Our starting design is a 70-residue minibinder, and its target is an ABC transporter permease from a Flavobacteriales bacterium.

Here is the target: MEKIHQHIDIKKFLPHRPPMLLVDDLLYIDKKSVTTSFKINVNCIFVSENRFMACGLIENAAQTCSAIVGQSFFKKNDHNGDSNKVIGFINHVKNVTINHLPEAGRCLISHAELISRLDTGEQTVCKMRCEIKEREQVVSNCEITLLIKSL

And here is the binder: GKPRVHAELVKFDDDGTLYLYLFAYRDDDDADVDVLKFDPDTSIEEIEEEAEEYADDNDAAVDFTFLLFR

Predicted complex (target, then binder):
Amino acid sequence: MEKIHQHIDIKKFLPHRPPMLLVDDLLYIDKKSVTTSFKINVNCIFVSENRFMACGLIENAAQTCSAIVGQSFFKKNDHNGDSNKVIGFINHVKNVTINHLPEAGRCLISHAELISRLDTGEQTVCKMRCEIKEREQVVSNCEITLLIKSL
Amino acid sequence: GKPRVHAELVKFDDDGTLYLYLFAYRDDDDADVDVLKFDPDTSIEEIEEEAEEYADDNDAAVDFTFLLFR
């Protein structure tokens, strides 16, 4: 079983430096879906007053979604990683619901699914849905659209 | 529901870049999110002005939270 790599550059949405990898484990992945886990470290920059903040939930969802897209473009085009052939941009994040902010120390299970993919020759637009759970309770849902361009 | 914008500001420790996450709620149920990037030396006042302008563009009040400064 091959290990999963994150090769998508999402600079316009995520912090300039990888930051904060907000995914610990990849529990499942196929061409259309991915499930990740993440334990919220008390020292995480997205933690305030012992709570994982809304922006942290968005970042966790975006990184989870990126795994679906990254596997598609990396494995198809370049096994060496020598080429910066594609970059990904968050086009928008929509329909965000947040039921509560998890405490530090808790574990998030995030599931993302590819809703649609449109290849126009110059770019690819991927629309995804992501659901974040804590102990089987839904914490957040969102839709994320990534725009992927070849350089 | 009443339109509102929830703003969260994060400062990253590697280069000090500031990211402003803007959650625009048309009602109490869900939000659309935009993220704005600022140079490390941008003043809090300038960032607050940007959040207020964003909220005005959405006919909304703004609720502002400073998440992390390092």

The binder's third strand pairs, backbone to backbone, with the target strand from Val93 to Val96. Its first two strands cover the target's helical residues Ala54, Cys55, Ile58 and Glu59, and reach loops around Pro19 and Phe46. All the structures and binding effects we discuss are computed predictions, not laboratory measurements.

## Candidate 1: E8F+D14W

The binder's Glu8 lies against target Met53, Ala54 and Cys55, hydrogen bonding to the backbone of the latter two, while Asp14 has no lasting contact. With E8F+D14W, the binder is predicted to bind far less avidly. No reliable pose emerges. Phenylalanine cannot make those hydrogen bonds, a plausible cause, though the two mutations are not separated.

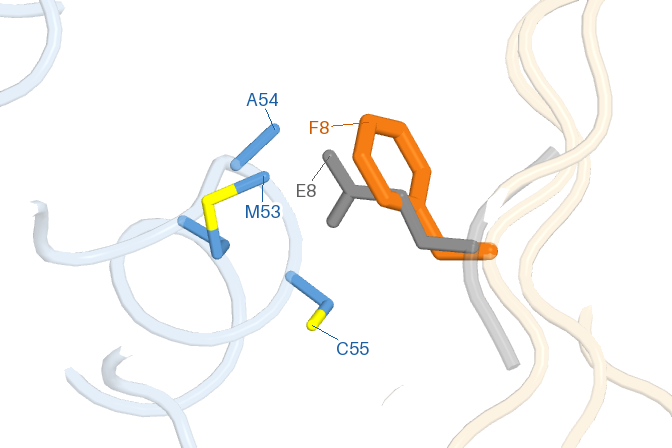
E8F is laid onto the earlier pose, with the old side chain gray, the new one orange, and target Met53, Ala54 and Cys55 blue. Here and below, any dashes link polar atoms that lie close in one sampled model; some don't hold up in repeat predictions, and the text doesn't count them.

## Candidate 2: D32V

The binder's Asp32, on the pairing strand, touches target Lys94 and hydrogen bonds to the backbone of Asn95. As for D32V, the binder ends up with far worse predicted binding. The model cannot place it with confidence, suggesting that this spot needs a polar side chain.

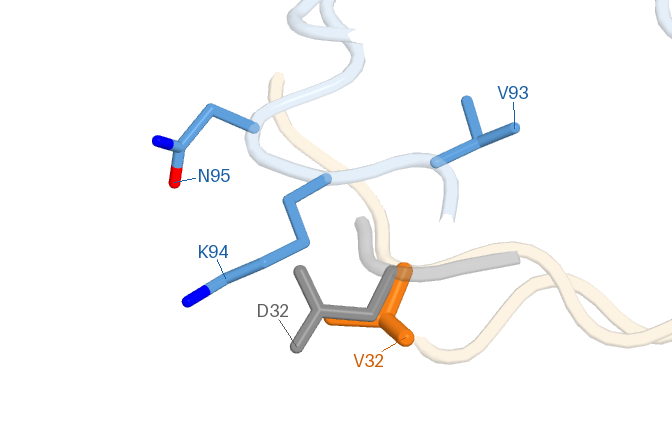
D32V is overlaid on the earlier pose beside target Val93, Lys94 and Asn95.

## Candidate 3: D30K

In the loop just before that strand, binder Asp30 rests on target Asn95. Per the prediction, D30K appears to boost binding, and it becomes the running best. Lysine keeps that contact and adds target Thr97, probably through its longer reach.

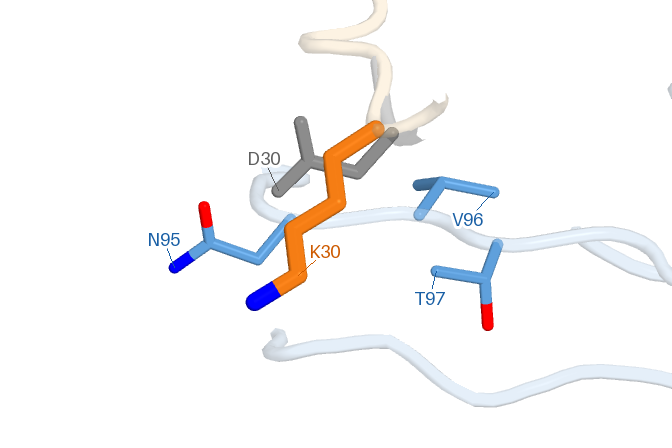
D30K is shown with target Asn95, Val96 and Thr97.

## Candidate 4: F12D+D14V

On the binder's first strand, Phe12 covers target Pro19, Ile45 and Phe46, while its loop neighbour Asp14 has no stable partner. For F12D+D14V, the model expects binding to rise, so we carry both forward. Both new residues touch Pro19, though position 12 gives up the other two contacts. Elsewhere, binder Tyr19 meets target Met20, Leu67 meets target Phe46, and Asp32 forms a salt bridge with target Lys94. The binder may be settling differently, but we cannot credit either mutation alone.

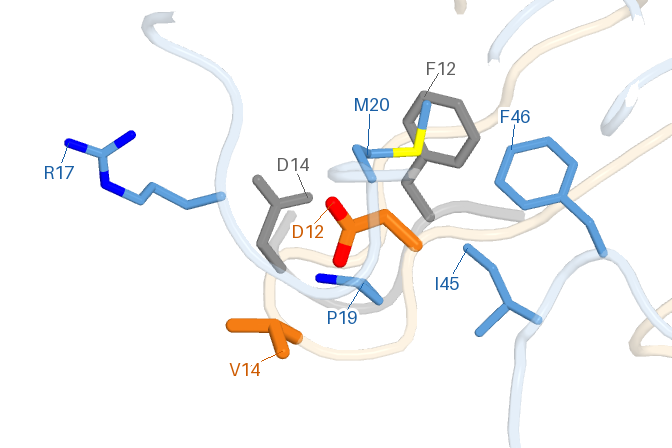
F12D+D14V is shown with target Arg17, Pro19, Met20, Ile45 and Phe46.

## Candidate 5: Y21M

On the binder's second strand, Tyr21 presses against target Phe46, Cys55 and Glu59, and hydrogen bonds to that glutamate. Here Y21M sharply lowers predicted binding. There is no trustworthy pose, likely because methionine offers neither the broad ring nor the hydroxyl.

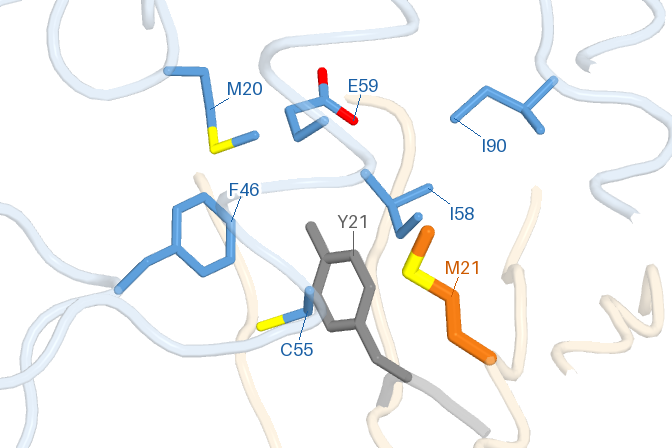
Y21M appears among target residues including Phe46, Cys55 and Glu59.

## Candidate 6: A31F

The binder's Ala31 makes backbone hydrogen bonds with target Asn95 and Val96. Built from the running best, the A31F variant is predicted to be much the weaker binder. The pairing survives and the ring reaches target Val96 and Ile98, but binder Glu8 loses target Ala54, and Phe23 loses target Ile58. The added bulk seems to lever the sheet away from the helix.

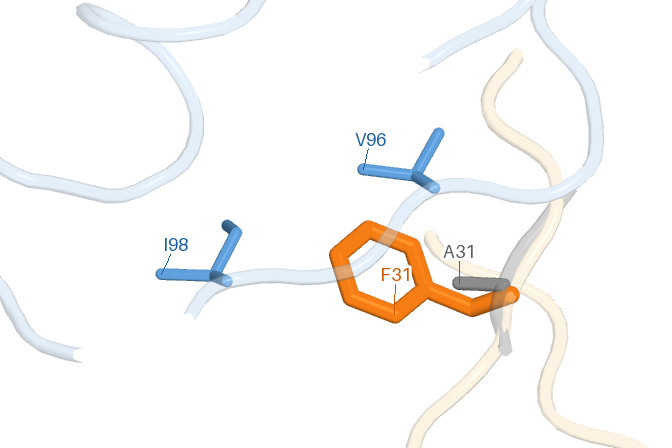
A31F is shown beside target Val96 and Ile98.

## Candidate 7: F23S

The binder's Phe23, on the second strand, covers target Ala54, Cys55 and Ile58. With F23S, we expect the binder to hold the target far less avidly. Its placement becomes uncertain, presumably because a small, polar serine leaves that hydrophobic patch uncovered.

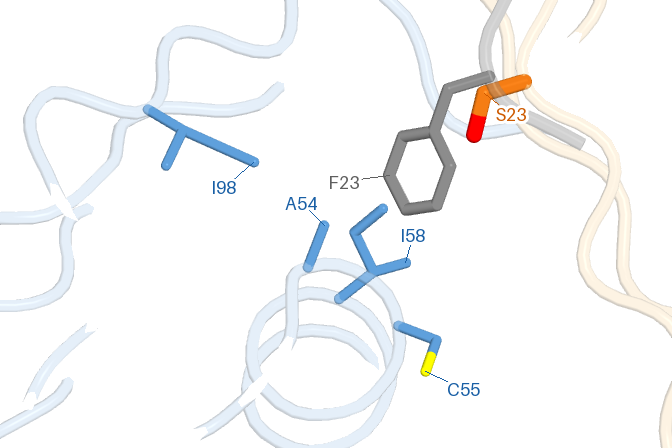
F23S is shown with target Ala54, Cys55, Ile58 and Ile98.

## Candidate 8: A31E+L68Y

The binder's Ala31 pairs with target Asn95 and Val96, while its loop residue Leu68 currently has no consistent contact. As for A31E+L68Y, modelled binding ends up far worse. No convincing pose is found. Glutamate may put bulk and charge into a tight, nonpolar space, though the tyrosine could also contribute.

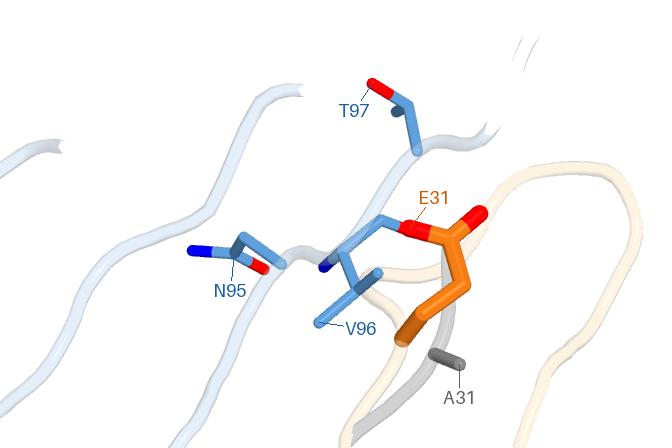
A31E is laid onto the earlier pose near target Asn95, Val96 and Thr97.

## Candidate 9: V33P

The binder's Val33 nestles among target Ile58, Val93 and Val96, sharing a backbone hydrogen bond with Val93. In the computation, V33P appears to compromise binding severely. The model finds no dependable arrangement. Proline lacks an amide hydrogen and fits strands poorly, so it probably breaks the pairing.

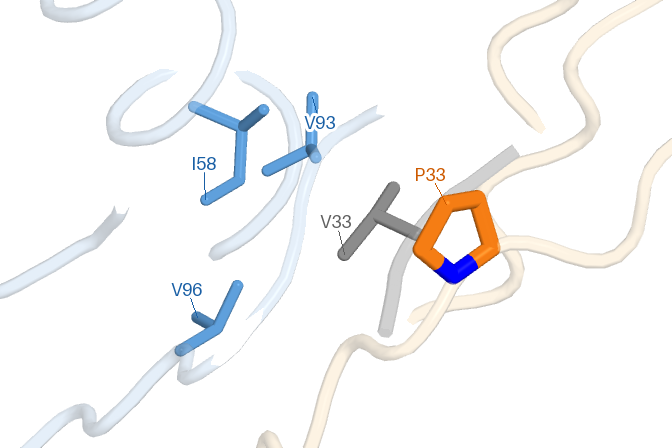
V33P is shown with target Ile58, Val93 and Val96.

## Candidate 10: T65F

On the binder's fourth strand, Thr65 only grazes target Met53. For T65F, the model expects binding to rise, and this becomes the running best. Phe65 itself makes no persistent contact. Instead, binder Phe66 gains target Ser48 and Met53, and Val10 gains target Cys55, while Leu67 lets go of target Phe46 and Met53. The benefit looks indirect, perhaps from a shift in this strand.

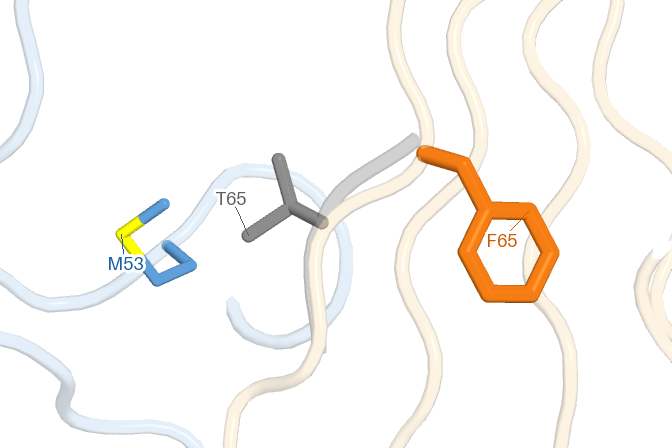
T65F is shown near target Met53.

## Candidate 11: V33Y

We return to binder Val33, seated against target Ile58, Val93 and Val96. Here V33Y greatly lowers computed binding. Tyrosine keeps the backbone bond but loses Val96. Binder Val10 and Leu68 both leave target Cys55, although Tyr21 gains packing against target Glu59. Together with the proline result, this suggests that the site needs both strand pairing and a compact side chain.

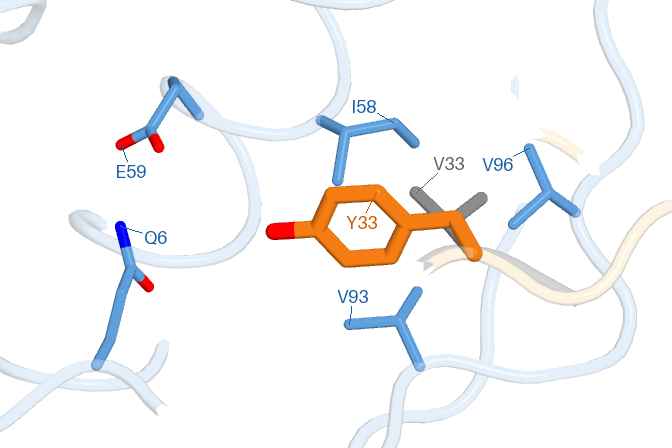
V33Y appears among target residues including Ile58, Val93 and Val96.

## Candidate 12: E8Q

The binder's Glu8 still touches target Met53 and hydrogen bonds to the backbone of Ala54 and Cys55. The E8Q variant, made from the running best, is by far the weaker binder in the prediction. Glutamine retains only Cys55. Binder Val10 and Leu68 lose that cysteine, and Leu68 also loses target Phe46. The two side chains are similar in size, so the likely difference is the carboxylate, whose two oxygens can both accept hydrogen bonds from backbone amides.

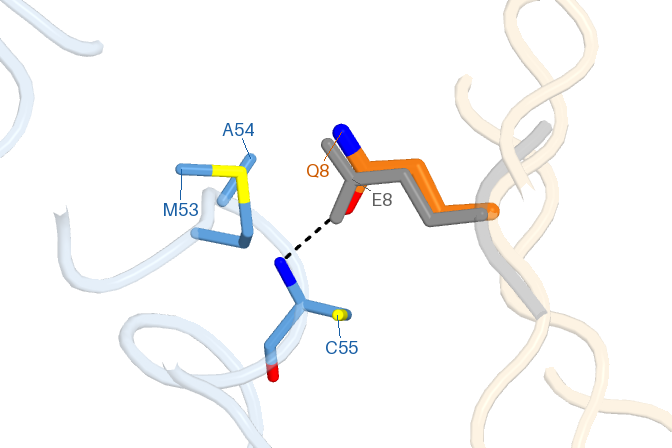
E8Q is shown with target Met53, Ala54 and Cys55.

## Candidate 13: D41E+R70N

The binder's Asp41 and Arg70 lie in loops, without regular target contact. With D41E+R70N, the model suggests the binder may well bind much as before, and the running best stands. Neither replacement engages the target, which may explain this, although binder Leu68 slips off target Cys55.

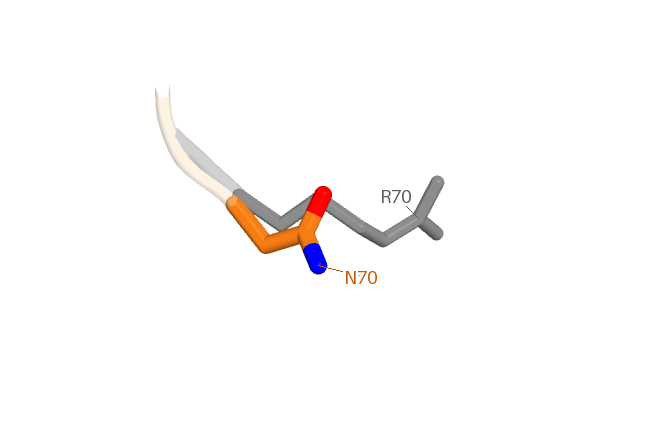
R70N from this pair is shown, with no target residue close enough to draw.

## Candidate 14: R70N

Now the binder's terminal Arg70, which has no settled partner, changes alone. As for R70N, the binder is predicted to bind about as well as before, and the mutation is not kept. Asparagine stays unengaged. Binder Leu68 again loses target Cys55, so that contact seems dispensable by itself.

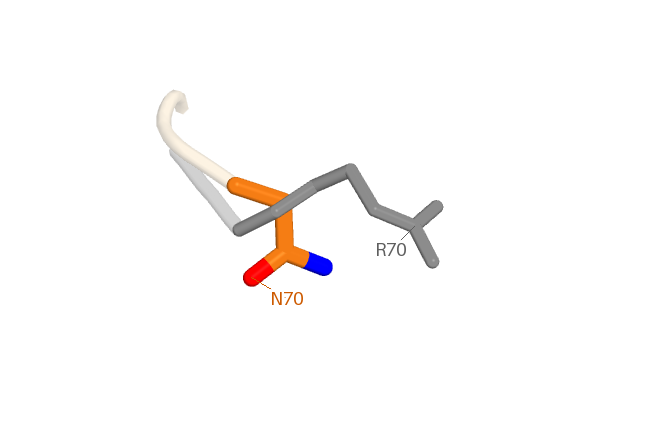
R70N is shown with no target residue in drawing range.

## Candidate 15: Y25E

The binder's Tyr25 sits on the second strand without a sustained target contact. Per the model, Y25E appears to compromise binding. Glutamate also lacks a partner, while binder Val10 and Leu68 lose target Cys55. Local contacts don't explain the result, though glutamate may support the sheet less well than tyrosine.

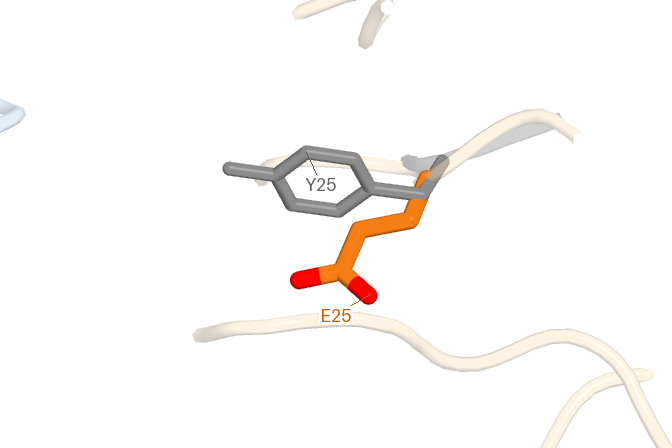
Y25E is shown with no target residue near enough to include.

## Candidate 16: E45D

The binder's Glu45 lies in its helix, with no stable hold on the target. For E45D, the model expects binding to stay about level, leaving the running best unchanged. Aspartate is also unengaged and keeps the charge, so the interface probably notices little.

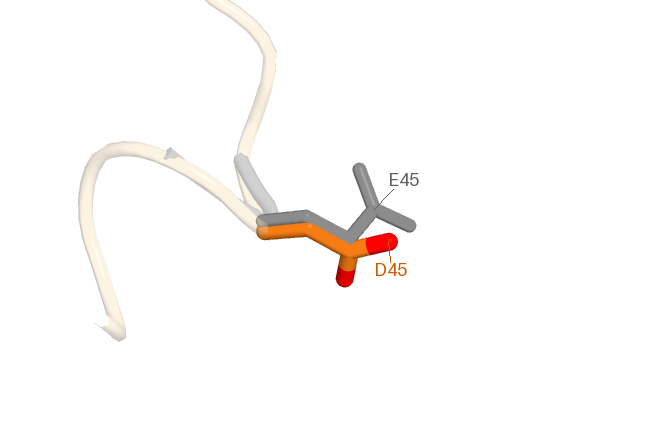
E45D is shown with no target residue close by.

## The overall best

The best design is candidate 10, carrying F12D+D14V+D30K+T65F, and it is predicted to bind far better than the start, with a confidently modelled interface.

Its sequence is: GKPRVHAELVKDDVDGTLYLYLFAYRDDDKADVDVLKFDPDTSIEEIEEEAEEYADDNDAAVDFFFLLFR

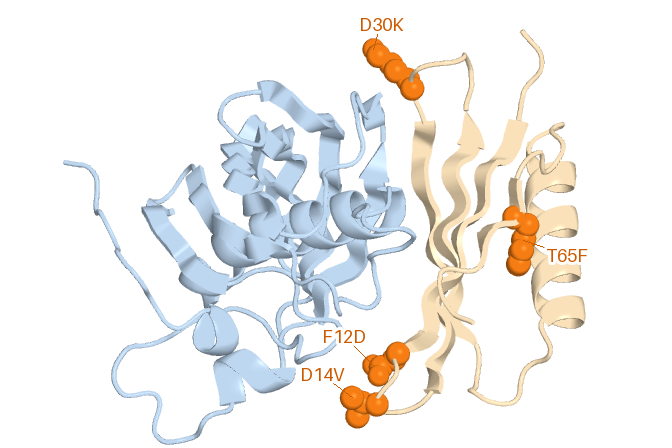
The whole final complex shows the target in pale blue, the binder in pale orange, and the mutated side chains as orange spheres.

So what does this target want? The predictions favor a binder strand paired with target Val93 to Val96, with a small alanine at binder position 31, a hydrogen-bonding aspartate at 32 and a compact, hydrophobic valine at 33. Against the target's helix, they favor a carboxylate at binder position 8 for the backbone of Ala54 and Cys55, a tyrosine at 21 for Glu59, and a hydrophobic ring at 23 over Ala54, Cys55 and Ile58.

Around that core, they favor binder Lys30, Asp12 together with Val14, and aromatic residues at 25 and 65, which seem to act indirectly. They disfavor bulk at 31 or 33, proline in the pairing strand, and giving up the core's polar contacts, even through a change as modest as glutamate to glutamine.